# A nanobody against O-succinylbenzoate synthase

This site on O-succinylbenzoate synthase from Bacillales posed a mixed chemical problem. Aromatic rings and prolines lay among acidic side chains and exposed backbone, so a binder had to cover nonpolar surface while leaving polar groups with partners. Nothing was measured at the bench: all structures and outcomes here were computed.

Target sequence: MLTNCSNHLQIFTEQTPFLSVSRIELFVIPALAVDATGHRVCLRLTSNQGIGWSELFASDTEDTIDLDRWSDLLQSFIGSVPLAPLDHFQYDKTDQDGRIIELFATAAQHILANSADSSTYKTNLEESVLRQRSVSYVSLD

Starting nanobody: QLQLVESGGGLVQAGGSMRLSCAASRNIKNFYVGWHRQAPGKQRELVAKILFSLTGYADSVKGRFTISRDNTKNTVYLQMNSLKVEDTAVYYCAAAKINSETLYWGQGTQVTVSS

Predicted structure:
């Protein structure tokens, strides 16, 4: 058994998987949901373990898309990111920090669950359509 | 590289309130910050954590403790209400940058809750 050397070698956890994040992209696309108009915000996460995707819907009437703030927050996740410290936070759909951190975490989980899968091929085809349909686009590296 | 200094501890009666401060030597906007405590004879445990505006709490303190941060002062706070004798411990502040493996610890501040 690993004795918990509760010391200087851990970042809040015993075992911390890392993801080497090289690029984060946001695609903002006009969209309809049930009973609402708004935008899909799609996040593409590029890492040493593959590409992950996540999305959320932002209602025109109830939500605010703040790409400058989201970009500032996401820039902190470029590099060698330990994923375990992201666990067990309270996510609130009305909290901009929570929404974008959850979006990142979902894309990271997609990478971990689907590494070496053919889903990367389908994702690449959809990217060109997403870029073409986006009213706003951000790329961070 | 990063120094953390806790303050605000002391003696308080059960049911009382106390606020701890963790002052950082530089900007900690992009850091995980957590409050830990160690009671006599027990292992150190995470009490509360904050990343940007996101917070998380141990079950034993949920609803009584609130973590917050002021990035303009490079300071993280722990507001402790409805204190119990079992909250007696040394409280430590810890921080780690999001995209780094380095963990920094403060020296601790004693909190004693008397009945």
């Amino acid at each position: 058994m690993l004795t918990n050397c509760s010391n200087h070698l851990q970042i809040f956890t015993e075992q911390t998987p890392f993801l080497s994040v090289s690029r984060i992209e946001l695609f903002v696309i006009p969209a309809l949901a049930v009973d609402a108009t708004g935008h899909r915000v799609c996040l593409r996460l590029t890492s040493n373990q593959g590409i992950g995707w996540s999305e959320l819907f932002a209602s025109d009437t109830e939500d605010t898309i703040d790409l400058d703030r989201w970009s500032d927050l996401l820039q902190s996740f470029i590099g060698s990111v330990p994923l375990a410290p992201l666990d067990h936070f309270q996510y609130d759909k009305t909290d901009q920090d929570g929404r974008i951190i959850e979006l990142f975490a979902t894309a990271a989980q997609h990478i971990l669950a689907n590494s070496a899968d053919s889903s990367t091929y389908k994702t690449n085809l959809e990217e060109s359509v997403l870029r073409q349909r986006s009213v706003s686009y951000v790329s961070l590296d | 590289q990063l120094q953390l200094v806790e303050s605000g501890g002391g003696l308080v009666q059960a049911g009382g309130s106390m606020r701890l401060s963790c002052a950082a030597s530089r900007n900690i906007k992009n850091f995980y910050v957590g409050w830990h405590r160690q009671a006599p004879g027990k292992q150190r445990e995470l009490v509360a954590k904050i990343l940007f505006s996101l917070t998380g709490y141990a079950d034993s303190v949920k609803g009584r403790f609130t973590i917050s941060r002021d990035n303009t002062k490079n300071t993280v706070y722990l507001q402790m209400n409805s204190l119990k004798v079992e909250d007696t411990a040394v409280y430590y502040c810890a921080a780690a940058k999001i995209n780094s493996e380095t963990l920094y610890w403060g020296q601790g501040t004693q909190v004693t809750v008397s009945s």

Numbering runs sequentially along each chain and follows no antibody scheme. All substitutions were in the binder, and each variant was compared with the working design, the best one up to that point.

## The CDR3 tip and CDR2

N99Q lengthened a CDR3 asparagine that hydrogen-bonded to the backbone of target I78 and lay against I78 and G79. The variant underperformed in silico. Glutamine bonded to the target backbone at Q75, S76 and I78, but packed against S76 in place of I78 and G79, and binder F52 lost target D97. The added hydrogen bonds apparently did not make up for the altered fit.

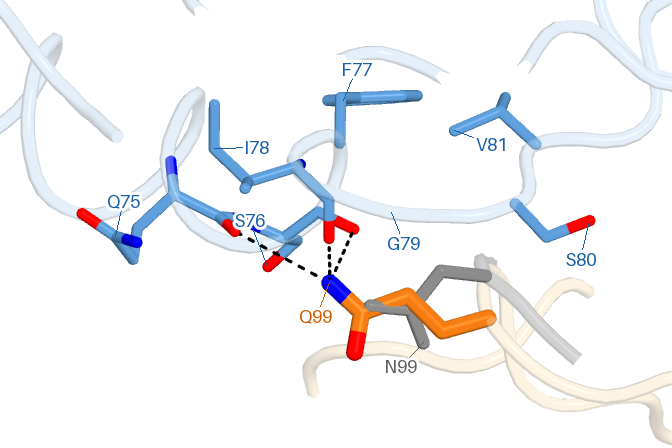
N99Q beside target Q75, S76, I78 and G79, with the old side chain gray, the new one orange and target residues blue. Here and below, any dashes link polar atoms that lie close in one sampled model; some don't hold up in repeat predictions, and the text doesn't count them.

L54V shortened a CDR2 leucine that rested against target F89, Y91, G98 and I101. Predicted affinity increased, and V54 entered the working design. Valine kept F89, Y91 and I101 and exchanged G98 for D97. The compact, branched side chain may have covered this nonpolar patch with less flexibility to lose.

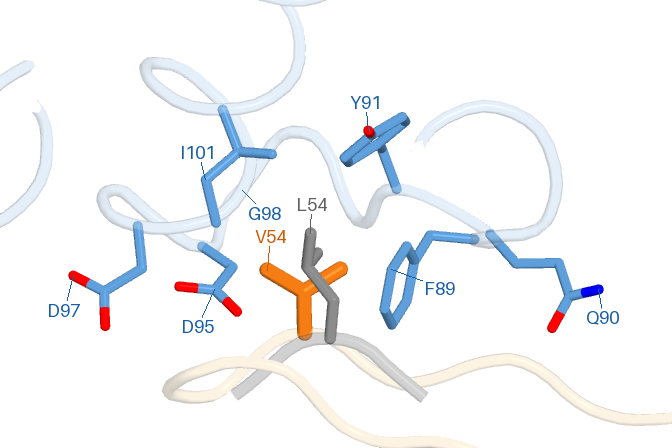
L54V among target F89, Y91, D97, G98 and I101.

S53N replaced the neighboring serine, which hydrogen-bonded to target D95 and D97. Computed binding went down. Asparagine still bonded to D97 but no longer to D95, suggesting that a short hydroxyl was better placed to serve that carboxylate.

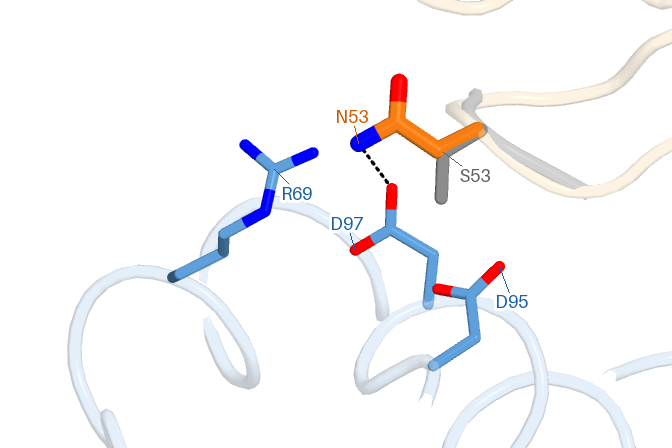
S53N near target R69, D95 and D97.

G56N added a side chain to a CDR2 glycine that only grazed target H88, F89 and Q90. The substitution was predicted to be neutral and was not kept. Asparagine bonded to the H88 backbone and leaned on F89, while binder V54 lost target Y91, so gain and loss may have cancelled.

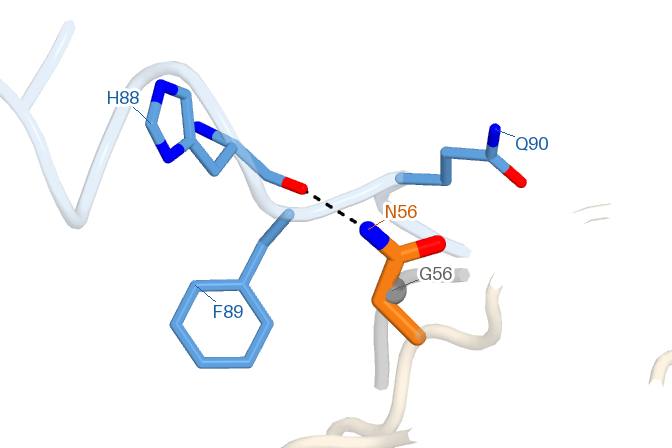
G56N beside target H88, F89 and Q90.

I50L and L51P came together in CDR2, where I50 had brushed target F89 and L51 had nestled against F89 and I101. Predicted affinity decreased sharply. The binder could not be placed reliably, leaving no new contacts to interpret. Proline restricts the backbone and lacks an amide hydrogen, so it may have distorted CDR2, although its effect was not separated from that of I50L.

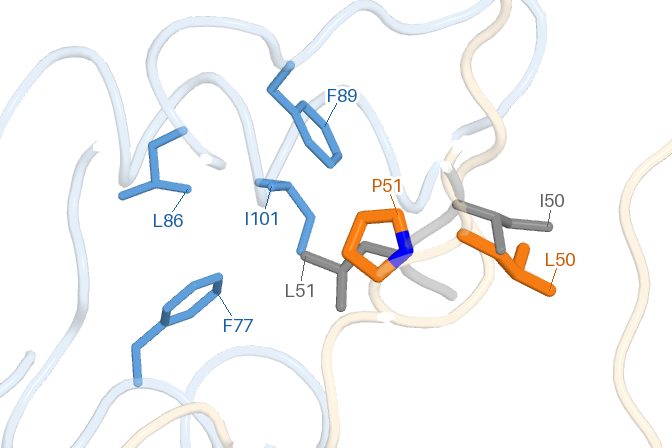
I50L and L51P with target F77, L86, F89 and I101.

## The polar rim and the base of CDR3

N30L in CDR1 was paired with A96K in CDR3. N30 had hydrogen-bonded to target S76, while A96 had no consistent partner. The pair was predicted to be deleterious. Lysine reached target P82 and bonded to the T13 backbone, and the framework gained contacts with target Q10 and F12. However, leucine could not keep the S76 bond, and the salt bridge from binder K29 to target D72 disappeared. Either these polar losses or a charge beside nonpolar surface could have been responsible.

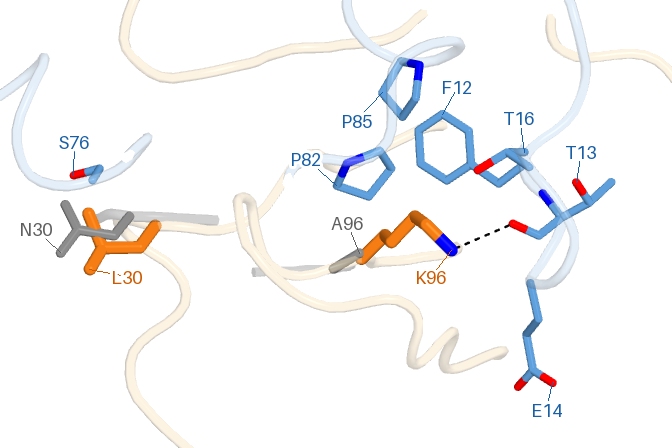
N30L and A96K with target F12, T13, S76 and P82.

L51V and S53K altered the leucine lying against target F89 and I101 and the serine bonded to target D95 and D97. This variant underperformed the working design in silico. Valine retained only F89. Lysine touched D97 without the serine's hydrogen bonds and came close to target R69. Charge repulsion and reduced packing were both plausible causes, a reminder that an acidic patch can have a basic neighbor.

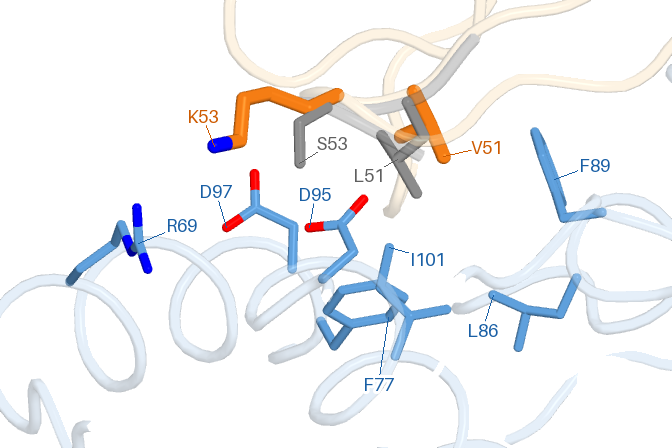
L51V and S53K with target R69, F89, D95, D97 and I101.

A96I and S100G changed two loosely engaged CDR3 residues: the alanine had no lasting contact, and the serine skimmed target S80 and P82. Computed binding went up, and both were carried forward. Isoleucine settled against P82, and glycine formed a backbone-to-backbone hydrogen bond with S80. Binder Y32 also gained target P82 and binder H36 engaged target F12, though CDR2 lost some contact with target D97 and I101. Nonpolar filling, backbone pairing or both may have helped.

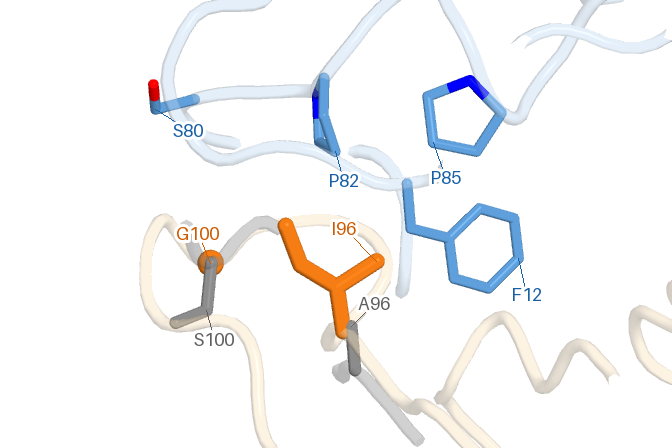
A96I and S100G with target F12, S80, P82 and P85.

A94I enlarged an alanine at the CDR3 base that lightly touched target F12. The substitution was predicted to destabilize the complex. Isoleucine found no stable partner, binder H36 lost its bond to the F12 backbone, and binder L46 left target L9 and Q10. The extra bulk probably disturbed the seating of the adjacent framework.

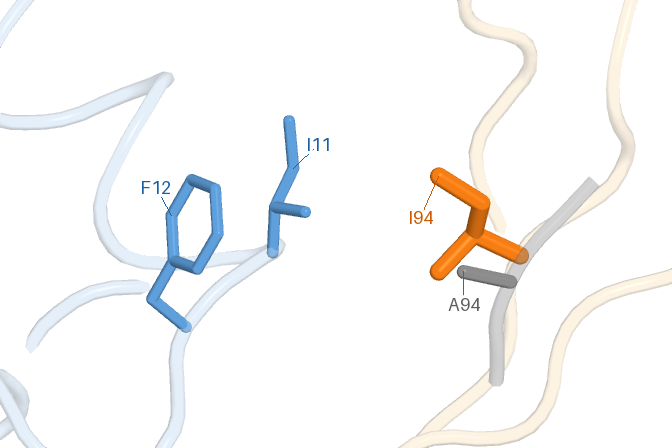
A94I near target I11 and F12.

## CDR1 and its partners

Y32F removed the hydroxyl from a tyrosine surrounded by target F12, P82, P85, L86 and F89. The variant outperformed the working design in silico and replaced it. Phenylalanine touched the same residues, so contacts alone did not explain the gain. A likely reason was that the hydroxyl had been costly to bury among nonpolar groups.

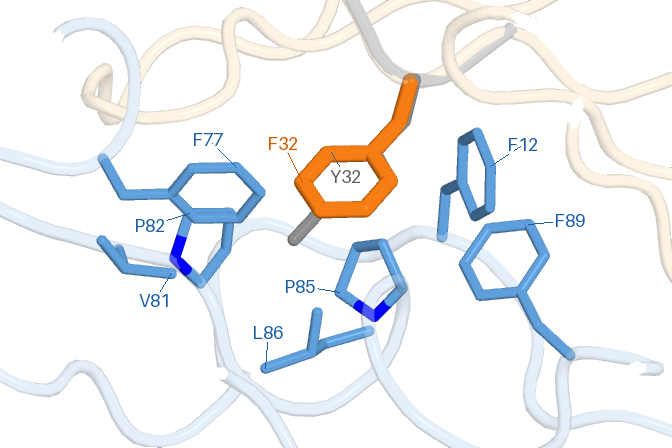
Y32F among target F12, P82, P85, L86 and F89.

F32R then exchanged the ring occupying that same pocket for arginine. Computed binding went down steeply. The binder shifted, arginine made only glancing contact with target F12 and L86, and binder H36 lost target I11 and F12. A new salt bridge from binder K49 to target D87 did not compensate. As with the hydroxyl, the pocket seemed to disfavor polarity, here in the form of a full charge.

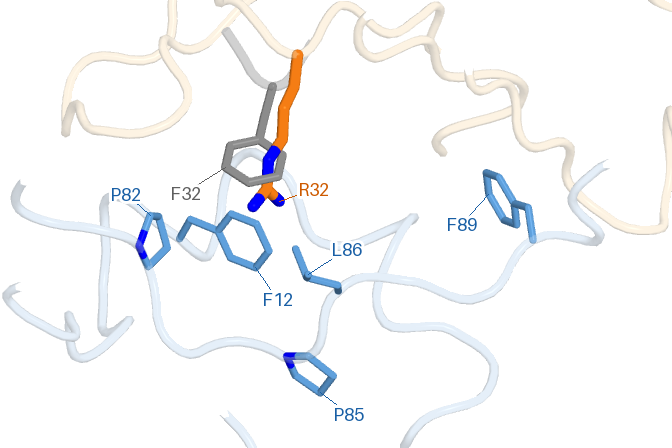
F32R with target F12, P82, P85, L86 and F89.

N30Q extended the amide that hydrogen-bonded to target S76. Predicted affinity was essentially unchanged, and N30 stayed. Glutamine preserved the bond and also rested against S76, suggesting that this position tolerated either length of amide.

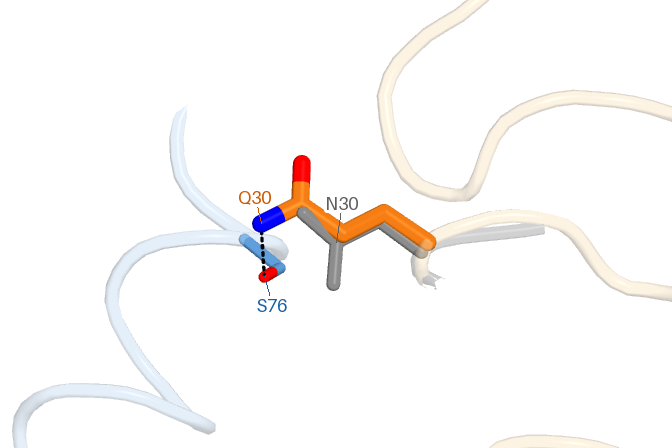
N30Q beside target S76.

## CDR3 and CDR2 along the target helices

I98T was combined with the reversion G100S. I98 had lain against target S76 and F77, and G100 had paired with the backbone of target S80. The combination was predicted to be beneficial, and both substitutions were kept. Threonine preserved the packing and added a hydrogen bond to the S76 backbone. Binder A94 gained target F12, and binder I96 gained F12 and F18. Serine retained the S80 bond, which therefore did not require glycine. The threonine hydroxyl was a plausible contributor, but no variant isolated it.

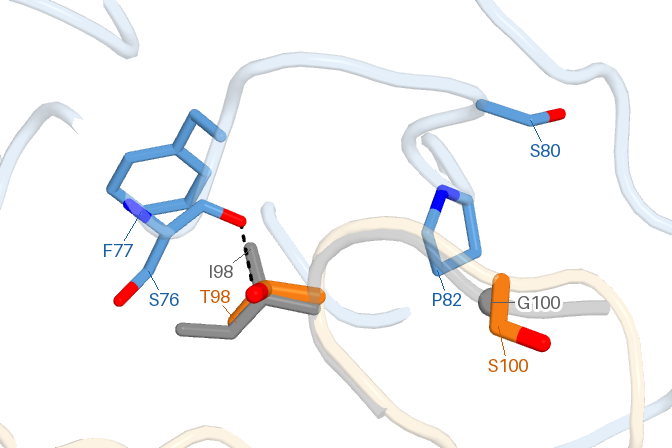
I98T and G100S with target S76, F77, S80 and P82.

F52L replaced a CDR2 ring in contact with target L73, F77 and I101. Computed binding held about level, and F52 remained. Leucine kept L73 and I101 but not F77, and binder T98 stopped packing against target S76. Nonpolar bulk seemed to matter more here than aromaticity.

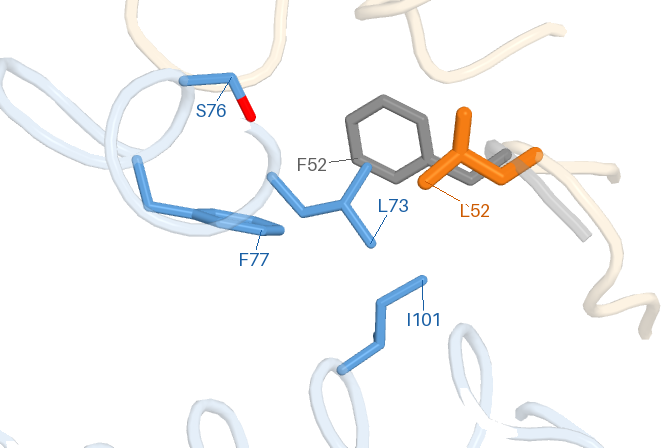
F52L near target L73, S76, F77 and I101.

N99L put a similarly sized hydrocarbon in place of the amide that by now bonded to the backbone of target S76 and I78. It was predicted to be strongly deleterious. Leucine lay along target S76 through G79 without hydrogen bonds, and binder F32, A94 and I96 lost target P82, F12 and F18, respectively. Taken with N99Q, this suggested that both the polarity and the length of asparagine helped position CDR3.

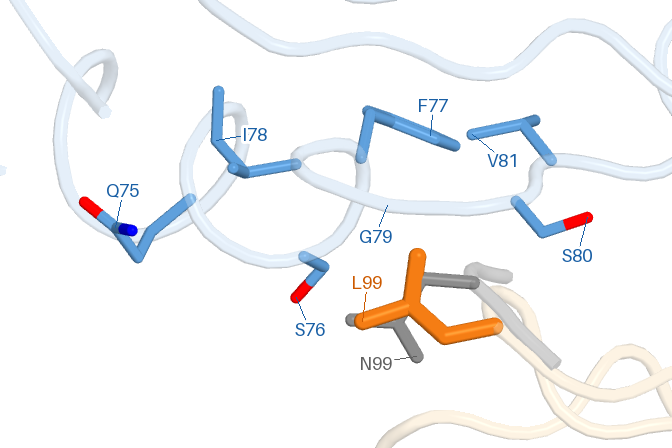
N99L along target S76, F77, I78 and G79.

S53T and A58V changed the serine bonded to target D95 and a CDR2 alanine that scarcely reached target L9. The pair was predicted to be neutral and was not adopted. Threonine maintained the D95 bond, and valine remained peripheral. This fitted the idea that position 53 suited a small hydroxyl-bearing residue.

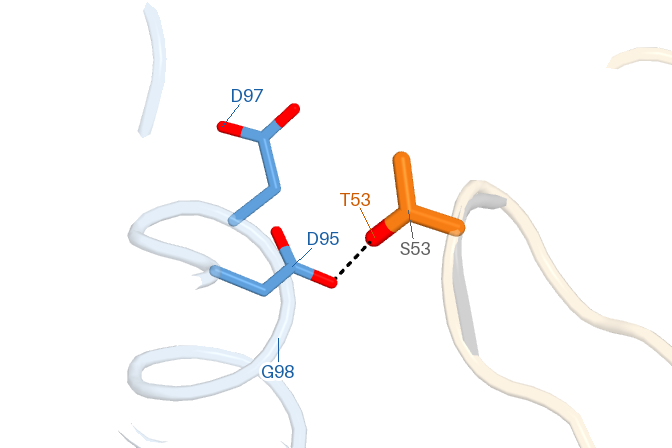
S53T beside target D95, D97 and G98.

## The whole interface

The best design carried Y32F, L54V, A96I and I98T, with position 100 back at its original serine. It far outperformed the starting nanobody in silico, and its interface was modelled with confidence.

Final nanobody: QLQLVESGGGLVQAGGSMRLSCAASRNIKNFFVGWHRQAPGKQRELVAKILFSVTGYADSVKGRFTISRDNTKNTVYLQMNSLKVEDTAVYYCAAIKTNSETLYWGQGTQVTVSS

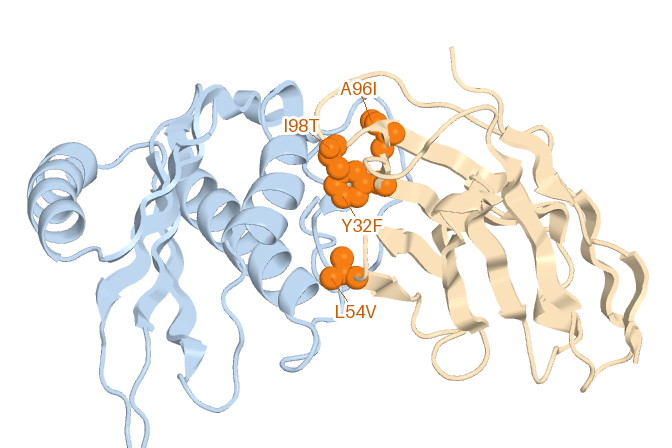
The final complex, with the target pale blue, the binder pale orange and side chains that differ from the start shown as orange spheres.

The predictions favored a nonpolar center, with binder F32 in the pocket formed by target F12, P82, P85, L86 and F89, and binder I96 alongside it. Framework H36 and L46 held the target segment from L9 to F12, with a small alanine preferred at binder position 94. In CDR2, the favored arrangement was leucine at 51, phenylalanine or leucine at 52 and valine at 54, together covering target L73, F77, F89, Y91 and I101.

Around that center, the predictions favored well-placed polar groups. Binder N99 and T98 bonded to the target backbone around S76 and I78, and the backbone at binder position 100 paired with target S80. An amide at binder position 30 served target S76, serine or threonine at 53 served target D95, and binder K29 paired with target D72.

The binder changes to avoid, by these predictions, were arginine at 32, a longer or nonpolar residue at 99, extra bulk at 94 and asparagine at 53. Proline or valine at 51, leucine at 30 and lysine at 53 or 96 were also suspect, although each appeared only alongside another substitution.